Nanobody variants against a RelE/ParE family toxin

The target is a type II toxin-antitoxin system RelE/ParE family toxin from Peptoniphilaceae.

Target sequence: MIIKYANKKIEKVCLDLDYAKRKYPEKIAKELHKAKNFIISSETLLDVMNYKPYNFHDLKGDRKGQYAIDIGGRKGGYRLICSFQEEKEIVFAESIKITEIILKEMGNHYE

Starting nanobody, numbered sequentially along the chain: QVQLQESGGGLVQAGGSLRLSCAASGNTSGNVIMGWYRQAPGKEREFVAAILWNGSTSYADSVKGRFTISRDNAKNTVYLQMNSLKPEDTAVYYCASNGQRYWGQGTQVTVSS

Folding the sequences together gives this model.
């Protein structure tokens, strides 16, 4: 997939592992970089949805229209927040055709 | 590789309810997303609802609050509970899996006024 970055902060975290290790626990920084590399090697969003450990899901409330994948599993984990050019209906209905993802931020998530 | 079989269609009066089922068989381990689509005569096929393996759902605006998608992962089956049916819901309903990679043959739903 093609990755676009919503801002310089998320771009730097995703492109510079040493910087990511300064901002997050080392395990989380490494898992983020593995997830980014997995997304790059994926053909479509369906491949990302199919990798159950990432637990791709839509967000609610003030994050409506955004999505997340889990980084570092459920325990004390983080979420990689993302969006798409397509609306949610198309994201779900046509996931096999979606080839571009916008990475927005790392969120801290408690289970 | 995946076969989809719809059931539960039929004729119903406006305001009535139907429950559609879609049973998946074959190599079902990759059925991460399943959904329902419909096509009325003379119209393009349109999205109705979809559900991820983790229970995340999406609905077309025209069916929100009236239709509920659910799945039983143990049975490899997805359901569409259709309540408060309207004549505009008349269509052939298709089950699809893996972002429209696999399709069922469709089941007719007819809502009379």
């Amino acid at each position: 997939m093609i990755i676009k970055y919503a801002n310089k902060k998320i771009e730097k975290v995703c492109l510079d592992l040493d910087y990511a290790k300064r901002k997050y626990p080392e395990k989380i920084a490494k898992e983020l970089h593995k997830a980014k590399n997995f997304i790059i090697s994926s053909e479509t969003l369906l491949d990302v949805m199919n990798y159950k450990p990432y637990n791709f899901h839509d967000l609610k409330g003030d994050r409506k229209g955004q999505y997340a994948i889990d980084i570092g599993g459920r325990k004390g984990g983080y979420r990689l927040i993302c969006s798409f050019q397509e609306e949610k209906e198309i994201v779900f209905a046509e996931s096999i055709k979606i080839t571009e993802i916008i990475l927005k931020e790392m969120g801290n998530h408690y289970e | 590789q995946v076969q989809l079989q719809e059931s539960g269609g039929g004729l119903v009066q406006a305001g009535g309810s139907l429950r559609l089922s879609c049973a998946a068989s074959g190599n079902t381990s990759g059925n991460v997303i399943m959904g329902w689509y419909r096509q009325a005569p003379g119209k393009e096929r349109e999205f109705v609802a979809a559900i991820l393996w983790n229970g995340s759902t999406s609905y077309a605006d025209s069916v929100k609050g009236r239709f509920t998608i659910s799945r039983d992962n143990a049975k490899n089956t997805v359901y569409l509970q259709m309540n408060s049916l309207k004549p505009e819901d008349t269509a052939v309903y298709y089950c699809a899996s893996n972002g429209q990679r696999y399709w069922g043959q469709g089941t007719q739903v007819t809502v009379s006024s």

However plausible, the structures and binding effects described here are computed, not measured.

The first variant adds A50R and R101K to the starting nanobody, the initial reference, and ranks far lower. In the reference, binder A50 in CDR2 rests against target F92, and binder R101 in CDR3 against target I96. The variant has no reliable pose. Arginine may be too large and polar beside F92, but its effect cannot be separated from the lysine's.

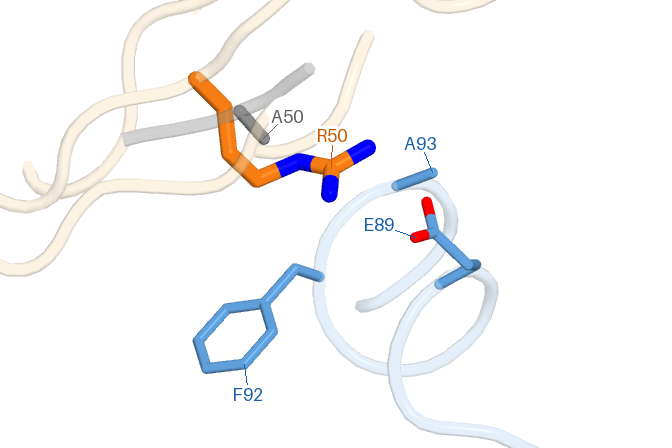
A50R near target E89, F92 and A93, with the old side chain gray, the new one orange and target residues blue. Dashes in these pictures mark polar contacts in a single prediction; the text follows the consensus of the predictions, so the two can differ.

With G30R and Y59F, predicted binding is stronger. Binder position 30 in CDR1 only grazes target N50 before and after, as does position 59 in CDR2 with target E89. Binder N98 gains a hydrogen bond to target N50, so the benefit may be indirect. Both mutations enter the reference.

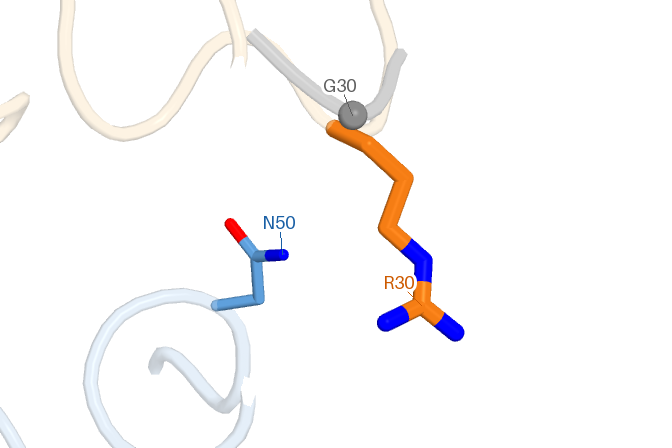
G30R beside target N50.

A50G with R101F scores far below the reference. The phenylalanine keeps the contact with target I96, but the glycine hardly reaches target F92. Despite some new packing elsewhere, binder S56 also loses its packing on F92, and binder I33 on target M49. Removing the alanine methyl group may loosen the fit around the F92 ring.

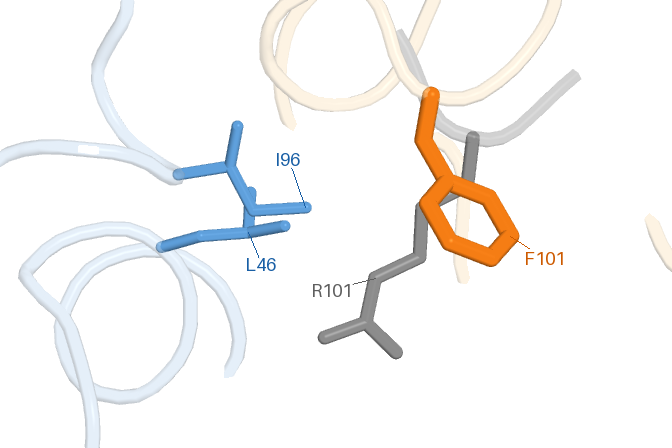
R101F with target L46 and I96.

S56D with R101K is computed to be highly unfavorable. In the reference, binder S56 in CDR2 hydrogen-bonds to target D58 and lies against target F92. The variant cannot be placed with confidence, so repulsion between the two aspartates is only a possible explanation, and R101K may contribute.

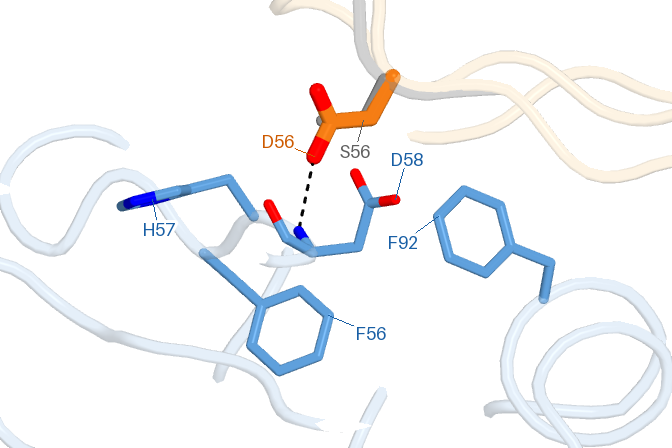
S56D among target F56, H57, D58 and F92.

The CDR3 pair N98S and G99Y ranks far lower. Binder N98 hydrogen-bonds to target N50 in the reference, while G99 skims target L46, S95 and I96. The mutations shorten one side chain and add a large ring beside it, but no dependable pose shows how the loop responds.

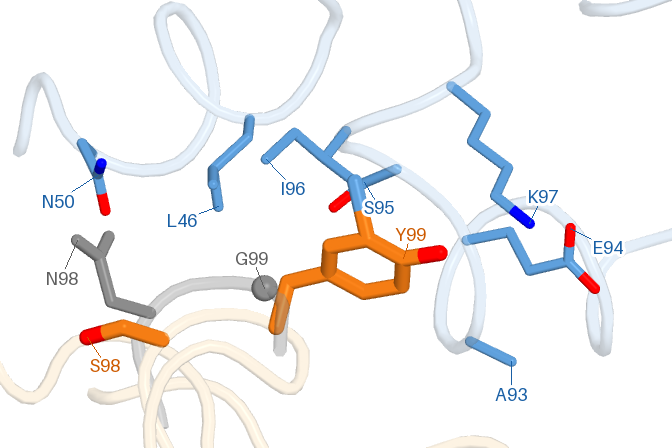
N98S and G99Y near target L46, N50 and A93 through K97.

V32Q with W53E leaves predicted binding about the same. In CDR1, binder Q32 keeps the valine's contacts with target M49, N50 and K52. In CDR2, the tryptophan's packing on target K52 and N55 gives way to a salt bridge with K52, and binder R30 gains one with target D47. Charge pairing may offset the lost aromatic surface. Neither mutation is kept.

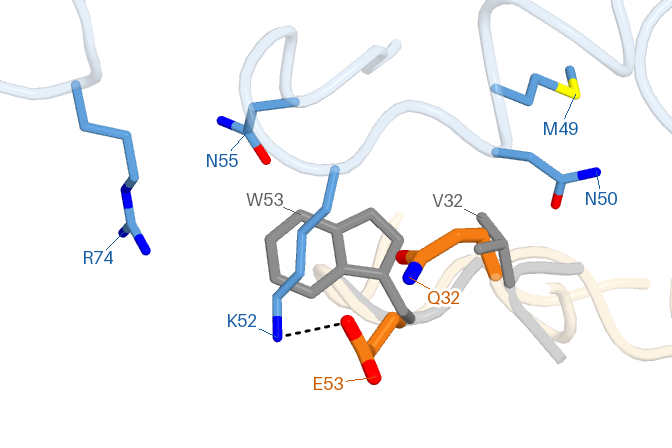
V32Q and W53E with target M49, N50, K52 and N55.

Under R30N and the reversion F59Y, the modelled interface deteriorates. Binder N30 packs against and hydrogen-bonds to target N50, which the arginine only brushes, while position 59 stays marginal. However, binder V32 loses its packing on target K52, and binder W53 on target N55. Those losses may outweigh the new bond.

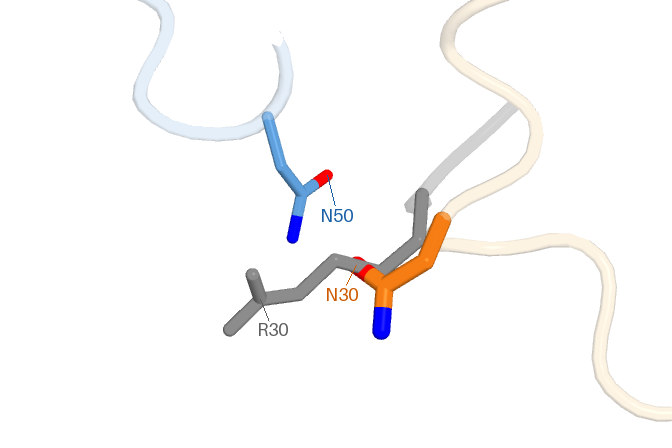
R30N beside target N50.

Combining W53N and T57W makes predicted binding much weaker. In the reference, binder W53 covers target K52 and N55, and binder T57 bonds through its backbone to target K88. The variant's pose is uncertain, leaving open whether the lost ring at 53 or the added bulk at 57 matters more.

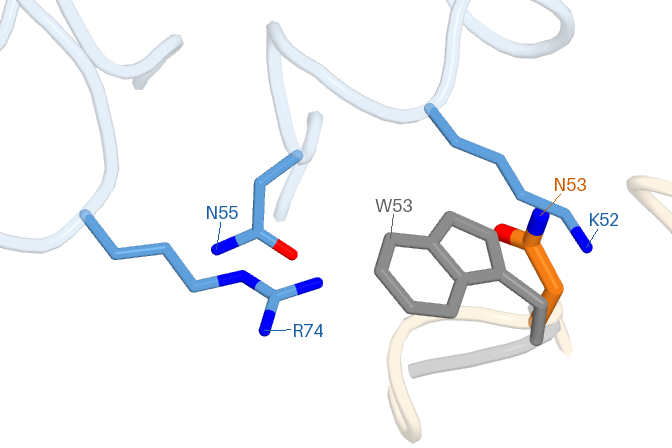
W53N laid onto the reference pose, with target K52, N55 and R74.

The conservative pair S29T and R30K ranks about level with the reference, which stays. Both positions give up faint contacts, with target K52 and N50 respectively. Nearby, binder N31 gains packing on K52 and binder I33 a backbone bond to N50, while V32 and I33 lose packing on target M49. CDR1 appears to trade contacts at little net cost.

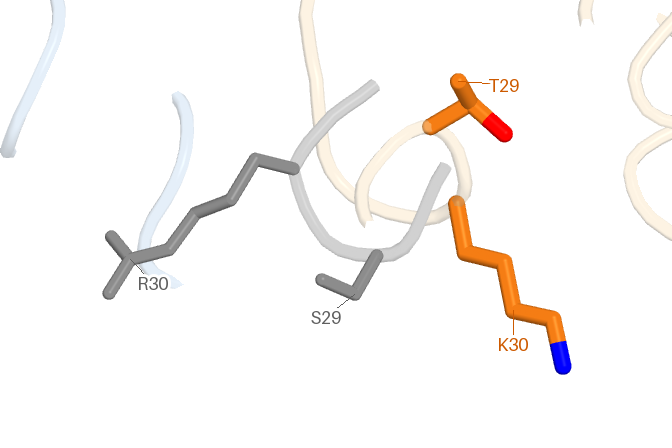
S29T and R30K, with the reference binder laid onto the new pose.

A variant carrying S56G and G99I scores far below the reference. Binder I99 gains packing on target A93 and E94, but G56 loses the serine's hydrogen bond to target D58 and scarcely meets target F92. Binder L52 also loses its packing on target F56. A looser CDR2 could explain the drop, although the branched isoleucine may also fit poorly.

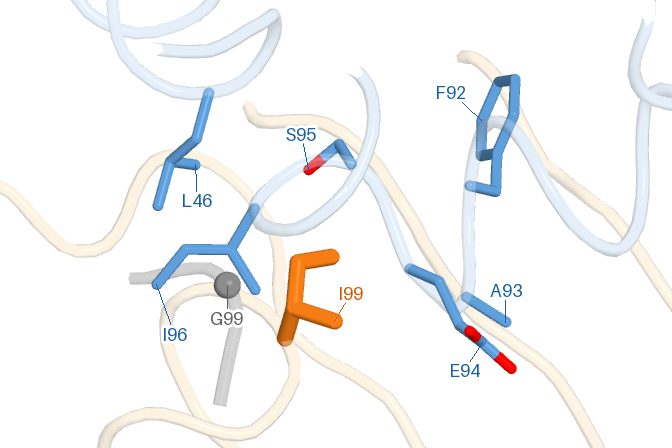
G99I with target L46 and F92 through I96.

With N98D and G99Y, the modelled interface improves. Where glycine makes only glancing contact, binder Y99 lies against target L46, A93, E94 and I96 and hydrogen-bonds to the A93 backbone. Binder D98 has no steady contact in place of the bond to target N50, and binder Y37 loses its own bond to A93. Tyrosine plausibly suits this patch by covering nonpolar surface while making a polar contact. Yet it ranks far lower alongside N98S, so its value appears to depend on its neighbor, for reasons the contacts do not reveal. This variant becomes the reference.

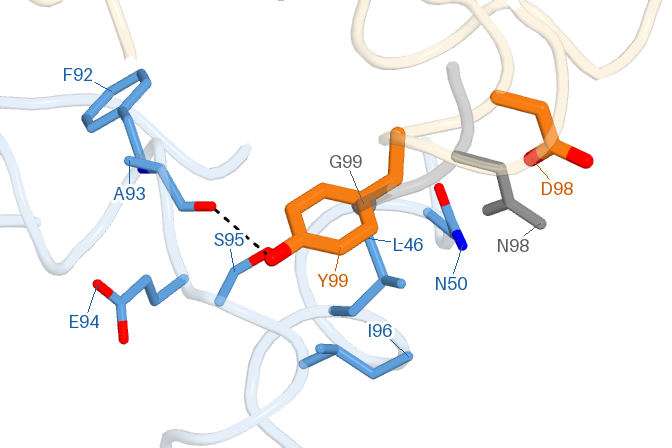
N98D and G99Y with target L46, N50 and F92 through I96.

N31I with M34E is computed to be strongly unfavorable. Neither binder position steadily touches the target in the reference, and the variant has no trustworthy pose. Residue 34 usually points into a nanobody's core, so a charge there might disturb the support for CDR1.

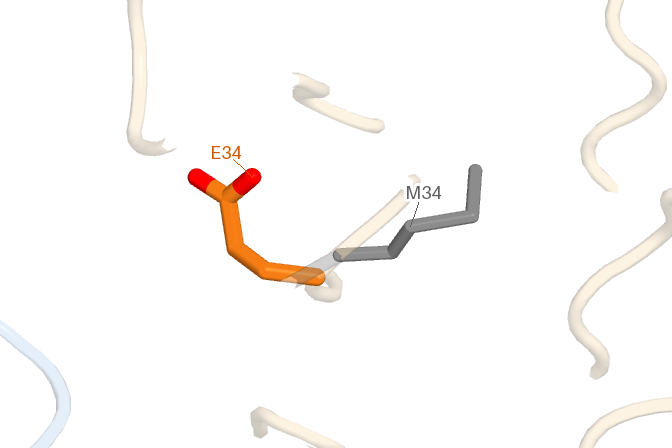
M34E, with the variant laid onto the reference pose.

Predicted binding is far weaker with V32L and Q100W. In the reference, binder V32 sits against target N50 and K52, and binder Q100 hydrogen-bonds to the backbone of target A93. Both replacements are larger and could crowd the interface, but the variant's placement is too uncertain to tell.

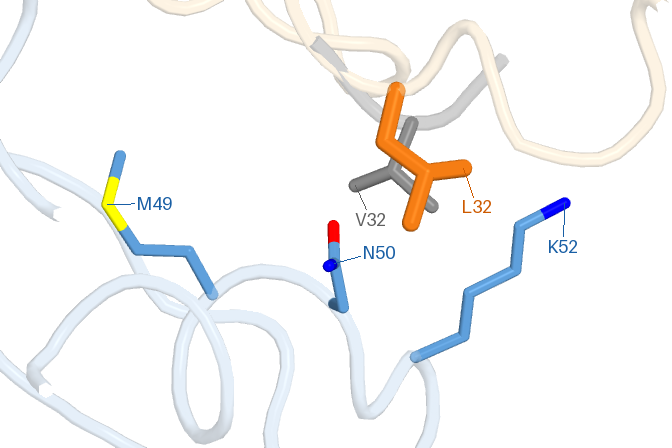
V32L near target M49, N50 and K52.

S29Q plus T57V ranks far lower. Binder Q29 grazes target K52 as the serine does, and binder V57 retains the backbone hydrogen bond to target K88. The contacts do not explain this result.

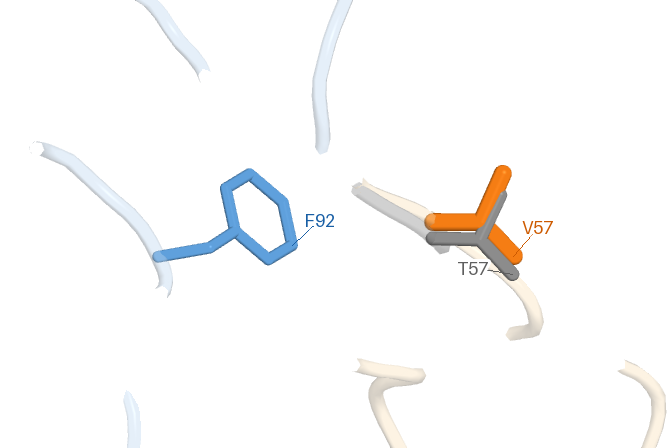
T57V near target F92.

W53F with T57I is computed to be roughly neutral and is not kept. Binder F53 still leans on target K52, though no longer on N55, and binder I57 preserves the backbone bond to target K88. Binder S29 gains a backbone bond to K52. A smaller ring seems adequate at 53, and the threonine hydroxyl at 57 appears dispensable here.

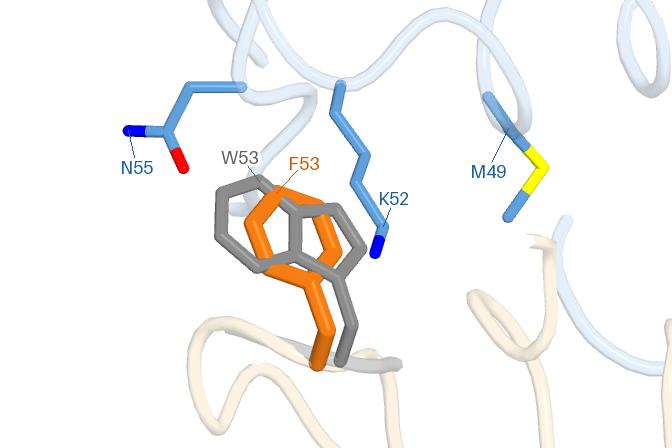
W53F with target M49, K52 and N55.

R30S with Y99A scores below the reference. Binder S30 adds only a faint contact with target N50. Binder A99 touches target E94, S95 and I96, but lacks the tyrosine's packing on L46 and A93 and its hydrogen bond. Binder Y37 regains its bond to A93, apparently without making up for the missing ring.

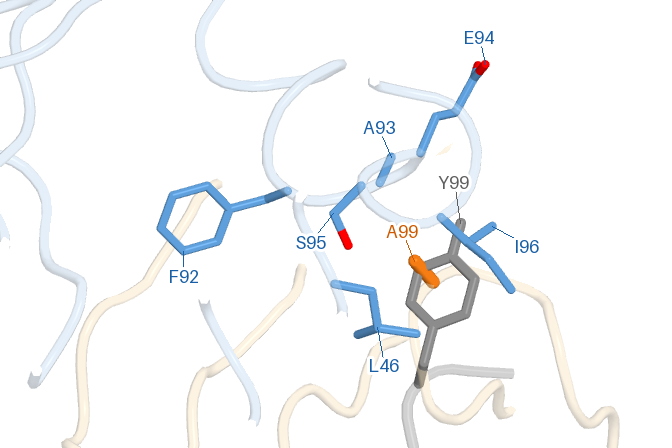
Y99A with target L46 and F92 through I96.

When Y99A comes with S56N instead, the modelled interface deteriorates sharply. Binder A99 behaves as before. Binder N56 keeps the serine's contacts with target H57, D58 and F92 and adds a bond to the D58 backbone, while binder W53 loses packing on target N55. The larger drop suggests that asparagine fits less well than serine despite the extra bond, though the two variants also differ at position 30.

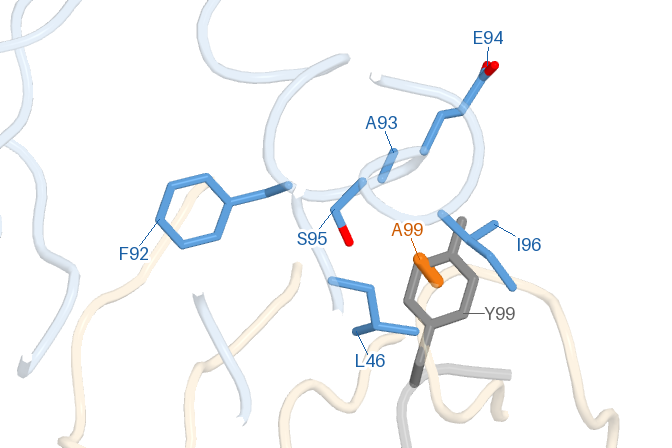
Y99A beside target L46, A93, E94 and I96.

W53F with F59N scores about even with the reference, which is retained. Binder F53 again keeps target K52 and gives up N55. Binder position 59 only brushes target E89 with either side chain, consistent with a peripheral role.

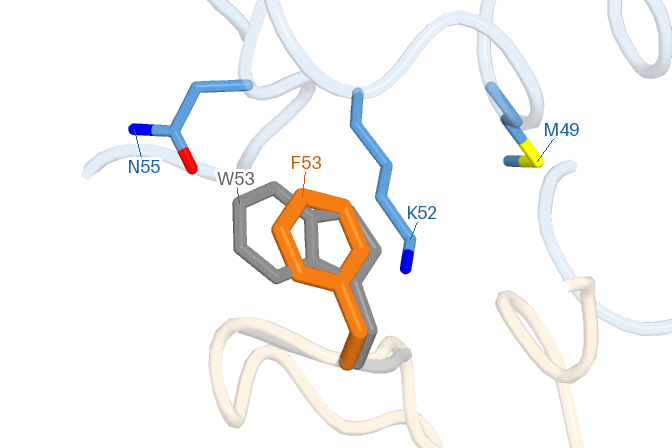
W53F near target M49, K52 and N55.

I33L and S56M together make predicted binding much weaker. Binder L33 keeps target M49 and adds F92. Binder M56 spreads over target F56, H57, D58 and F92 but lacks the serine's hydrogen bond to D58, and binder Q100 loses its bond to target A93. The added packing may not repay the lost polar interactions.

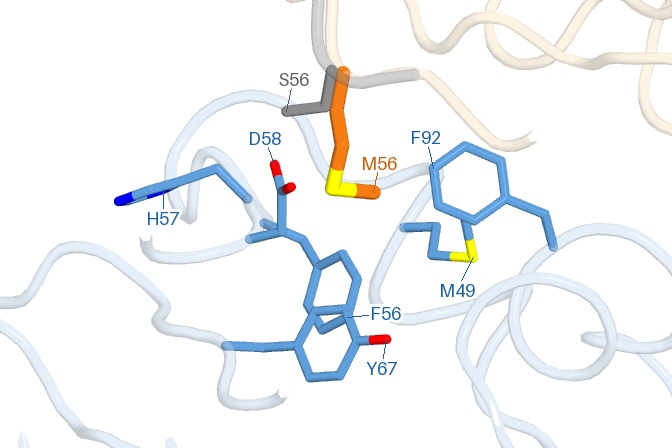
S56M among target F56, H57, D58 and F92.

The best design overall carries G30R, Y59F, N98D and G99Y. It ranks far higher than the starting nanobody, and its interface is predicted with confidence.

Final sequence: QVQLQESGGGLVQAGGSLRLSCAASGNTSRNVIMGWYRQAPGKEREFVAAILWNGSTSFADSVKGRFTISRDNAKNTVYLQMNSLKPEDTAVYYCASDYQRYWGQGTQVTVSS

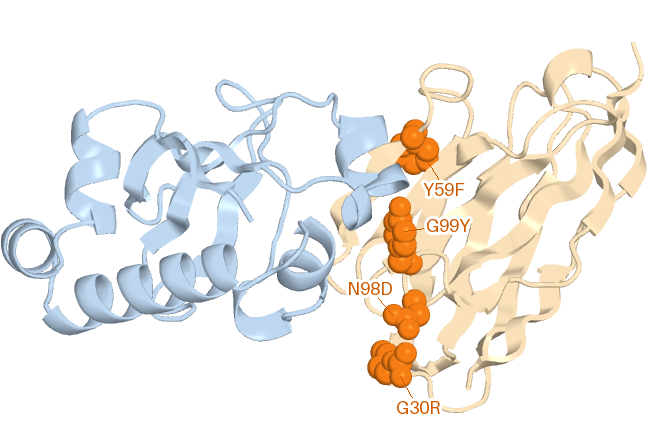
The final complex, with the target pale blue, the binder pale orange and side chains that differ from the start as orange spheres.

The predictions favor a binder that surrounds target F92 with compact or aliphatic CDR2 side chains: A50, L52, S56 and S58. Because mutations come in pairs, single-position preferences are inferences. Alanine appears best at 50 and serine at 56, where it also bonds to target D58, since every variant altering either ranks far lower. Hydrogen bonds border this patch, from binder N54 to target N55 and F56, and from binder T57 and S58 to target K88. Binder I33 covers target M49, and framework F47 covers target E89 and A93.

In CDR3, the predictions favor tyrosine at 99 over target L46, A93, E94 and I96, with aspartate at 98 and with Q100 bonding to the A93 backbone. Binder position 53 seems to accept an aromatic ring or a glutamate facing target K52, and position 59 appears permissive. The computed rankings argue against glycine or larger residues at 50 and 56, serine at 98 beside Y99, and, less certainly, tryptophan at 57 or 100, a charge at 34 or replacing R101. Extra local contacts alone do not reliably make predicted binding stronger.